The target was the DC-UbP/UBTD2 N-terminal domain-containing protein from Viridiplantae.

Target sequence: MGCAGSTPAKGDGNVKKIRKPKPWKHPQPITKSQLVQMREEFWDTAPHYGGRKEIWDALRAASEADLTLAQAIVDSAGVIVQNADLTICYDERGAKYELPKYVLSEPTNIIRDS

Starting antibody Fv, numbered sequentially along each chain: VH: DVQLQESGPGLVKPSQSLSLTCSVTGYSITGDAYFNWIRQFPGNKLEWMGYIFFGVLILYNPSLKNRVSITRDTSKNQFFLKLNSVTAEDTARYYCTRQKGGKAYWGQGTLVTVSA VL: DIVMTQSQKFMSTSVGDRVSITCKASQNIENKLAWYQQKPGQSPKLLIYSASNRFTGVPDRFTGSGSGTDFTLTINNMKSEDLADYFCQQDFSSPTTFGAGTKLELK

Modelled complex:
Amino acid sequence: MGCAGSTPAKGDGNVKKIRKPKPWKHPQPITKSQLVQMREEFWDTAPHYGGRKEIWDALRAASEADLTLAQAIVDSAGVIVQNADLTICYDERGAKYELPKYVLSEPTNIIRDS
Amino acid sequence: DVQLQESGPGLVKPSQSLSLTCSVTGYSITGDAYFNWIRQFPGNKLEWMGYIFFGVLILYNPSLKNRVSITRDTSKNQFFLKLNSVTAEDTARYYCTRQKGGKAYWGQGTLVTVSA
Amino acid sequence: DIVMTQSQKFMSTSVGDRVSITCKASQNIENKLAWYQQKPGQSPKLLIYSASNRFTGVPDRFTGSGSGTDFTLTINNMKSEDLADYFCQQDFSSPTTFGAGTKLELK
């Protein structure tokens, strides 16, 4: 992190290689079906608060793809990646896209449904 | 340059499934574009049914509930529509389209009649 | 769902006229509005995308205007080949939705 003049974009707006989020725990253990429901609610509601449909769709497609395909989607759509794990991205108009870790990967404390 | 062509049976009996194929030339169906199914009813009403985006993300119109499925065969550059439990109200001209950045290309459409 | 309303189902016009077809969205859709032309027996053909951009091959007598909720397609110097149905479509949010259409007829 640079001086006070550094922006949140701090050179990360030029991140070229994305990665999966590091292992993480959800504040509460959740089941797989709860995770699926949380993801659907996020994707149904987040685009209403701003951003462009095409960028939201690209991020959703990337979250469902393997890493190689996800990289290609992000590059082709012109997503400006701030965090390599895709938790913070921007578009060319400066709109911010925040993705919670639960749409990008499973938490380590997931509860098995049986 | 991009061409889309719908094909499939023109007559389907009620309660059966409607199955259509969209054959695409001039652009890969796994490319950076939306590939849609849209239908037009008698009386000209248009309804979006769903899409494949980037060959990965498949989304459906909620109004069709769980009756619709969209699949693909990348080796043939084709994508497919299946609509289950059809009734006469599903009689329509079915189109496949490619959309990117607001620009759109439409197939010629294929008429599907649902009749006993 | 976003409702797209084309309040006039039919419009009578003459060759050479300036014709304006309107479309109203039930909520702000920014400029995510397309206009289509459809002639009998043909598929819809894109005329205008992003509210005001003419698609390839579309004559410059077709212009689109508006943003937010109120949109207009204007045909200057109407020609007989412009007699068709005209539809608006929003692509701001899923599901994408269409207006019911406006049919241009000769007086």

All structures and outcomes below were computed from models of the binding interface, not measured.

## Round 1

Editing heavy leucine 59 to histidine, heavy glutamine 99 to glutamate and light aspartate 91 to tyrosine was predicted to weaken binding sharply. No reliable pose emerged. Light Asp91 had formed a salt bridge with target Lys53, which neutral tyrosine cannot do, although the edits were not separated.

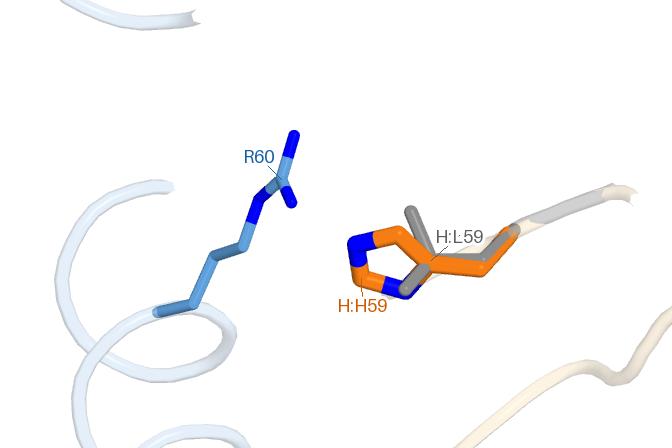
Heavy leucine 59 to histidine near target Arg60, overlaid on the earlier pose, with the old side chain gray, the new orange and target residues blue. Dashes in these pictures mark polar contacts in a single prediction; the text follows the consensus of the predictions, so the two can differ.

## Round 2

Heavy phenylalanine 53 to arginine, heavy leucine 57 to histidine and light aspartate 91 to glutamate together weakened predicted binding. The antibody docked differently. In CDR-H2, heavy Phe53 and Leu57 had covered the target helix around Asp57; their polar replacements instead hydrogen-bonded to target Glu54 and to Ile73 and Ser76, respectively. Light Glu91 only grazed target Lys53.

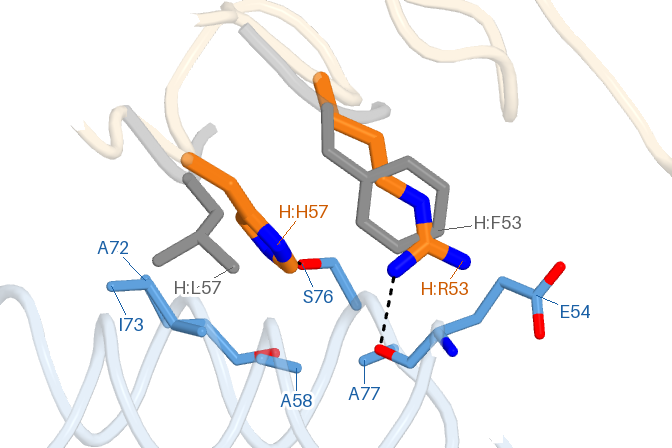
Heavy His57 and Arg53 with target Glu54, Ile73 and Ser76, the old binder overlaid on the new pose.

## Round 3

Changing heavy aspartate 32 to glycine, heavy phenylalanine 54 to glycine and heavy leucine 59 to serine was predicted to strengthen binding. In CDR-H1, heavy Gly32 used its backbone to keep the hydrogen bond to target Ser76. Heavy Gly54 gave up most of the packing on target Ile73 and Ser76, and heavy Ser59 made no lasting contact. However, heavy Thr30 now met target Leu69, and heavy Tyr34 reached target Lys53 and Glu54. Removing bulk may have let the loops settle closer. This variant became the working design.

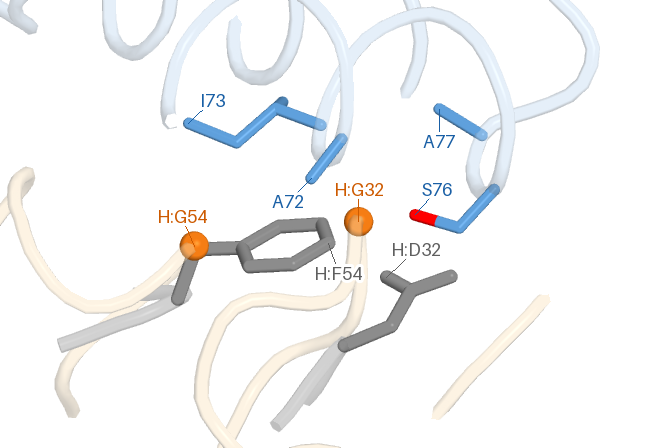
The edits to heavy Gly32 and Gly54 beside target Ile73 and Ser76.

## Round 4

Predicted binding fell steeply with heavy glycine 32 to leucine, heavy tyrosine 34 to arginine and heavy glycine 54 to aspartate. The complex could not be modelled with confidence. The edits refilled the space at both glycines and removed the heavy Tyr34 ring, which had engaged target Lys53, Glu54 and Asp57.

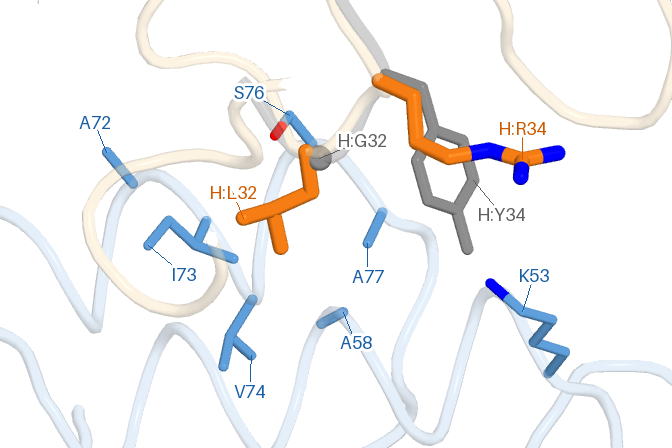
Heavy Leu32 and Arg34 overlaid on the earlier pose, near target Lys53, Ile73 and Ser76.

## Round 5

Heavy tyrosine 27 to tryptophan, heavy tyrosine 51 to tryptophan and heavy glycine 101 to arginine strengthened predicted binding. The larger rings of heavy Trp27 and Trp51 turned glancing contacts into packing on target Ser76 and Asp57, respectively. In CDR-H3, heavy Arg101 kept the backbone hydrogen bond to target Glu54, while adding a salt bridge to target Glu92 and a hydrogen bond to the target Ala77 backbone. These gains apparently outweighed the like charge of nearby target Arg52 and the contacts lost by heavy Tyr34 and Val56. All three edits were carried forward.

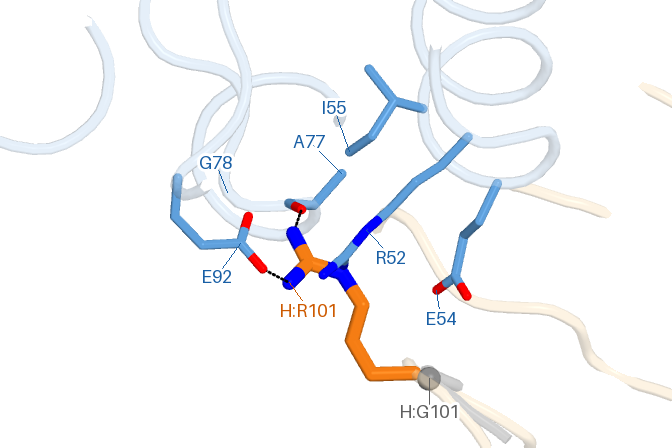
Heavy glycine 101 to arginine among target Arg52, Glu54, Ala77 and Glu92.

## Round 6

Combining heavy glycine 31 to glutamine, heavy phenylalanine 53 to isoleucine and heavy arginine 101 to glutamine greatly weakened predicted binding. No dependable pose was found. The variant lacked both the ring that had covered target Asp57, Ala58 and Ala61 and the charge that had paired with target Glu92.

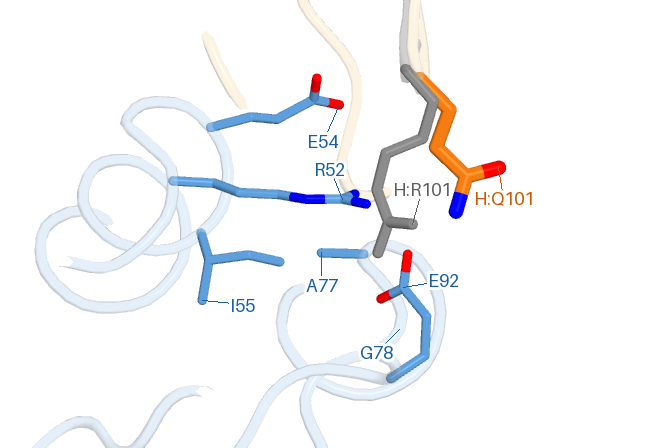
Heavy Gln101 overlaid on the earlier pose, near target Glu54 and Glu92.

## Round 7

A large predicted loss of binding followed heavy tyrosine 34 to lysine, heavy valine 56 to serine and heavy arginine 101 to phenylalanine. The antibody's placement was uncertain. Heavy Val56 had rested on target Glu64 and Leu69, a contact probably less suited to polar serine, and phenylalanine could not reproduce the salt bridge of heavy Arg101.

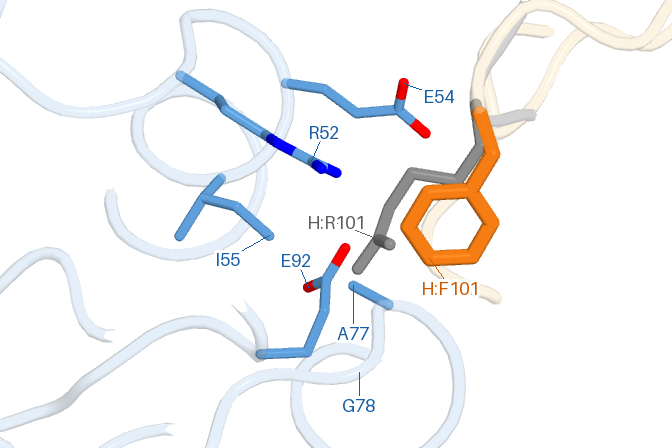
Heavy Phe101 overlaid on the earlier pose, near target Arg52, Glu54 and Glu92.

## Round 8

Heavy tryptophan 27 to tyrosine, heavy glycine 32 to arginine and heavy tyrosine 34 to asparagine were predicted to weaken binding substantially. These CDR-H1 edits left no credible pose. Arginine may have crowded the backbone contact with target Ser76, while asparagine offered less surface than tyrosine to target Glu54 and Asp57.

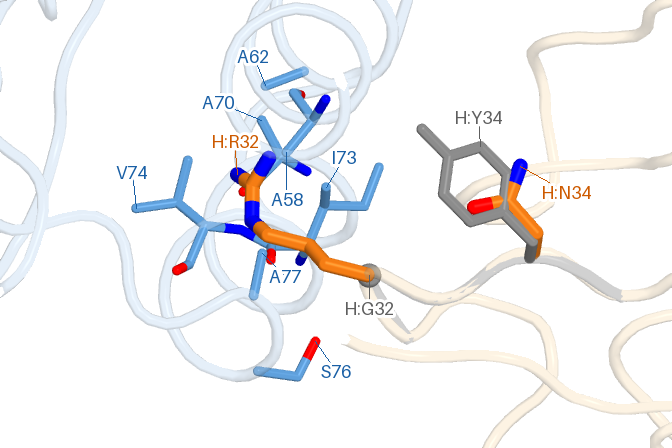
Heavy Arg32 and Asn34 overlaid on the earlier pose, near target Ala58, Ile73 and Ser76.

## Round 9

On its own, heavy glycine 54 to tryptophan markedly weakened predicted binding. Glycine had only brushed target Leu69 and Ile73, whereas tryptophan packed against target Ala61, Ile73 and Ser76. However, the pose shifted, separating heavy Thr30 from target Leu69, heavy Gly32 from target Ser76 and heavy Phe53 from target Ala61. The ring seemed to act as a wedge, gaining contact at its neighbours' expense.

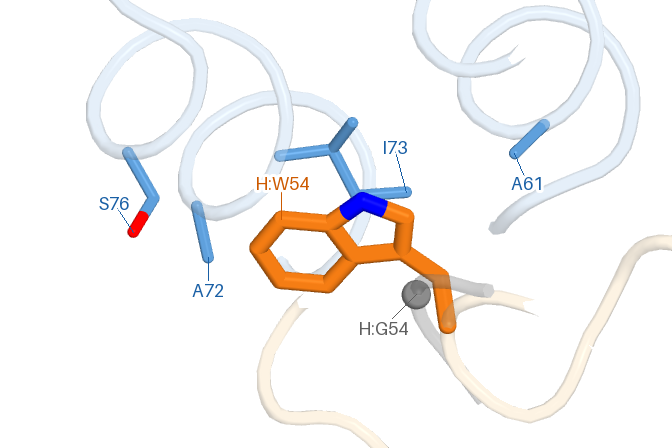
Heavy glycine 54 to tryptophan beside target Ala61, Ile73 and Ser76.

## Round 10

Predicted binding weakened with heavy glycine 31 to proline, heavy glycine 54 to serine and heavy lysine 100 to arginine. Heavy Pro31 and Ser54 packed on target Ala72 and Ile73, respectively, and heavy Arg100 preserved the hydrogen bond to the target Ser76 backbone. Yet heavy Thr30 and Gly32 again lost their contacts, suggesting that even modest additions could disturb CDR-H1.

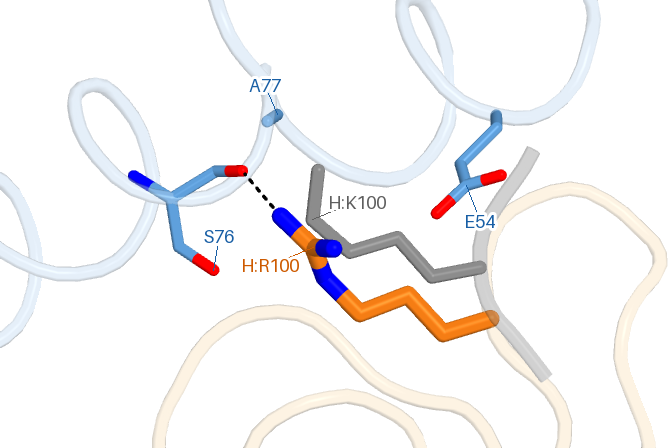
Heavy lysine 100 to arginine near target Glu54, Ser76 and Ala77.

## Round 11

Heavy glycine 32 to lysine, heavy phenylalanine 53 to valine and heavy leucine 57 to phenylalanine weakened predicted binding severely. No pose could be assigned reliably. Heavy Phe53 and Leu57 had shared the target surface from Asp57 to Ala61, and redistributing their bulk may have spoiled that fit. Lysine at heavy position 32 could also have been responsible.

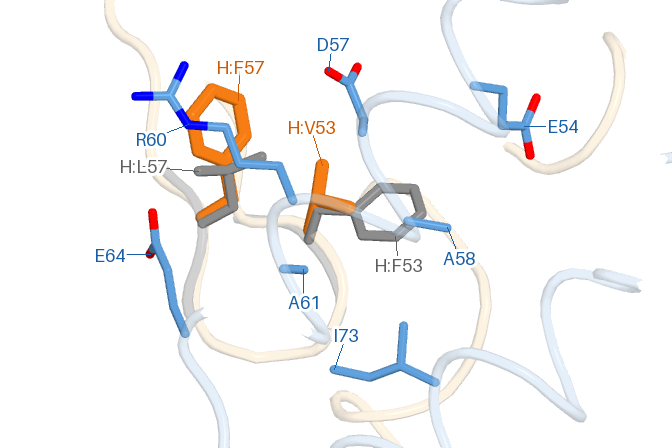
Heavy Phe57 and Val53 overlaid on the earlier pose, near target Asp57, Arg60 and Ala61.

## Round 12

Editing heavy threonine 30 to serine, heavy lysine 100 to phenylalanine and heavy arginine 101 to tyrosine gave much weaker predicted binding. In a shifted pose, heavy Ser30 only skimmed target Leu69 and Ile73. The new rings lay against target Arg52, Glu54 and Ala77, but the hydrogen bonds and salt bridge at these CDR-H3 positions were gone. Aromatic packing appeared to be a poor substitute on this charged patch.

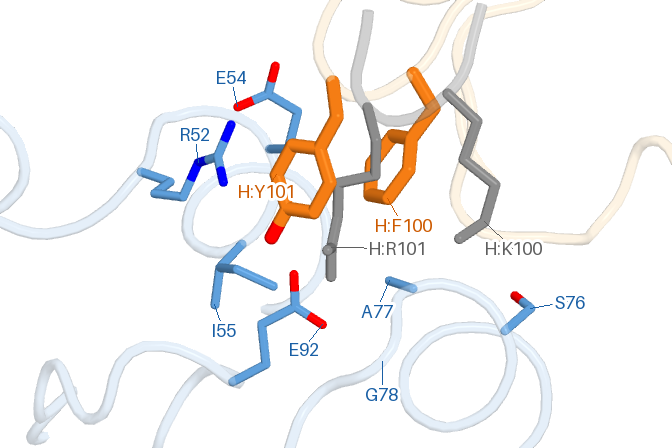
Heavy Tyr101 and Phe100 near target Arg52, Glu54, Ala77 and Glu92.

## Round 13

The single edit of heavy phenylalanine 53 to arginine was predicted to weaken binding greatly. The model yielded no trustworthy pose. Although target Asp57 offered an opposite charge, the ring had also covered target Ala58 and Ala61, a nonpolar surface that probably accommodated a charged group poorly.

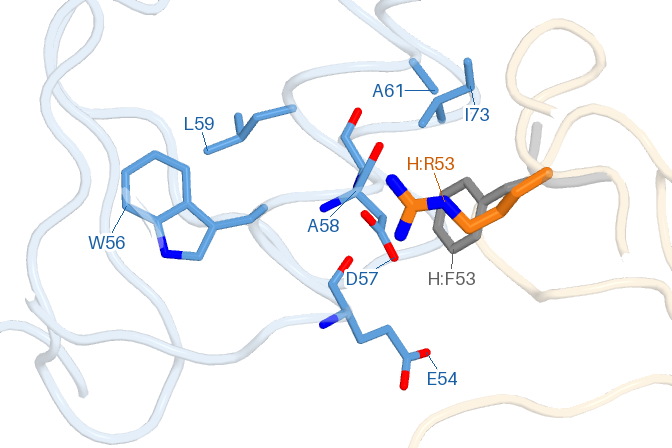
Heavy Arg53 overlaid on the earlier pose, near target Asp57, Ala58 and Ala61.

## Round 14

Heavy glycine 102 to aspartate, made alone, was predicted to strengthen binding. Like glycine, the aspartate made only marginal contact with target Glu54, but neighbouring heavy Arg101 gained a salt bridge to that residue. The effect therefore seemed indirect, perhaps through positioning of the arginine or its loop. The edit joined the working design.

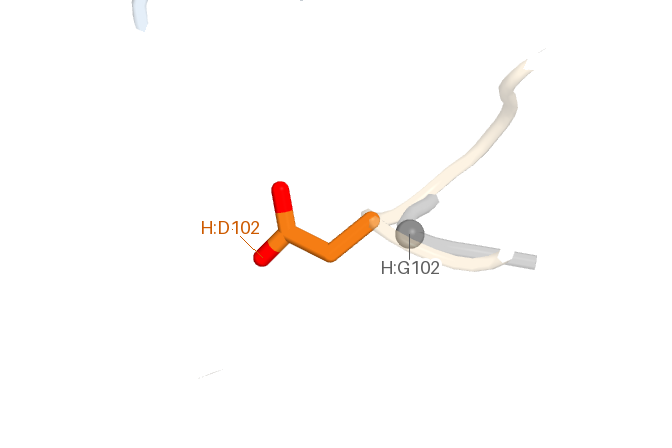
Heavy glycine 102 to aspartate, with no target residue close enough to be drawn.

## Round 15

With heavy glycine 32 to leucine, heavy glycine 54 to phenylalanine and heavy arginine 101 to glycine, predicted binding dropped sharply. The pose moved, with heavy Leu32 on target Ala77, heavy Phe54 on target Ile73 and Ser76, and light Phe92 on target His48. Heavy Gly101 retained only the backbone hydrogen bond to target Glu54, and heavy Thr30 and Lys100 lost their contacts.

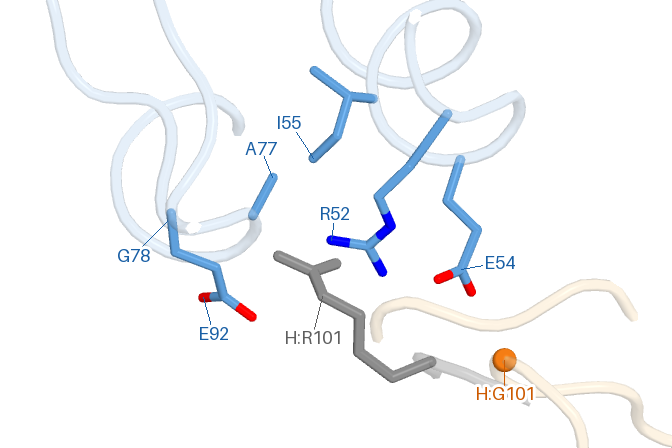
Heavy arginine 101 to glycine near target Glu54, Ala77 and Glu92.

## Round 16

Heavy glycine 32 to leucine by itself also weakened predicted binding greatly. Leucine traded the backbone hydrogen bond to target Ser76 for packing on Ser76 and Ala77. Heavy Tyr34 regained its bond to target Lys53, but heavy Thr30 left target Leu69, heavy Lys100 left target Ser76, and heavy Arg101 lost its salt bridge to target Glu54. The added bulk probably prevented the loops from seating closely.

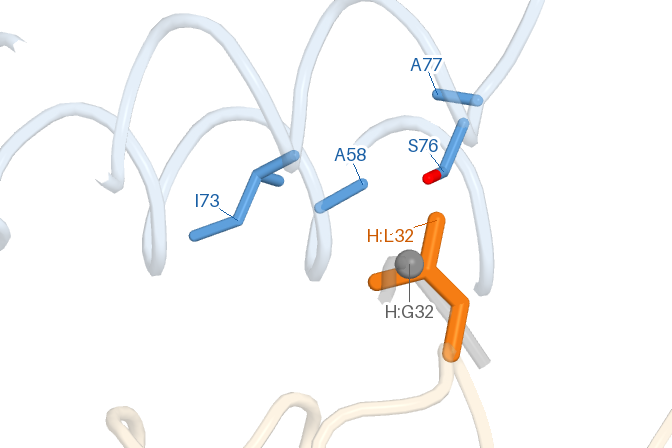
Heavy glycine 32 to leucine beside target Ile73, Ser76 and Ala77.

## Final design and target preferences

The best design came from round 14. It had a confidently modelled interface and was predicted to bind far more strongly than the start. It carried heavy Trp27, Gly32, Trp51, Gly54, Ser59, Arg101 and Asp102, with the light chain unchanged.

Final sequence: VH: DVQLQESGPGLVKPSQSLSLTCSVTGWSITGGAYFNWIRQFPGNKLEWMGWIFGGVLISYNPSLKNRVSITRDTSKNQFFLKLNSVTAEDTARYYCTRQKRDKAYWGQGTLVTVSA VL: DIVMTQSQKFMSTSVGDRVSITCKASQNIENKLAWYQQKPGQSPKLLIYSASNRFTGVPDRFTGSGSGTDFTLTINNMKSEDLADYFCQQDFSSPTTFGAGTKLELK

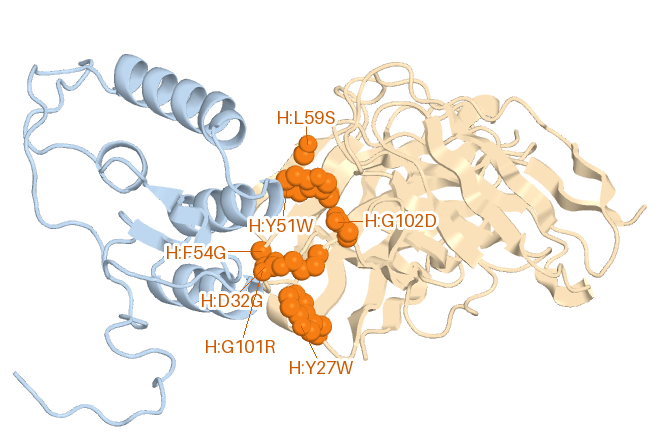
The final complex, with the target pale blue, the binder pale orange and side chains differing from the start as orange spheres.

The predictions favored a close heavy-chain fit across three parts of the target. Along the target helix from Glu54 to Ala61, they favored aromatic side chains at heavy 34, 51 and 53 and aliphatic ones at heavy 56 and 57, with heavy Tyr34 also hydrogen-bonding to target Asp57. Around target Leu69 to Ala77, they favored glycine at heavy 32 and 54, which apparently left room for packing by heavy Trp27 and Thr30 and for hydrogen bonding by heavy Lys100. At target Glu54 and Glu92, they favored arginine at heavy 101, supported by aspartate at heavy 102.

The clearest features to avoid, each tested alone, were bulk at heavy 32 or 54 and arginine at heavy 53. Removing the positive charges from heavy 100 and 101 was also disfavored, although that evidence, like the evidence for the tryptophans, came only from combined edits.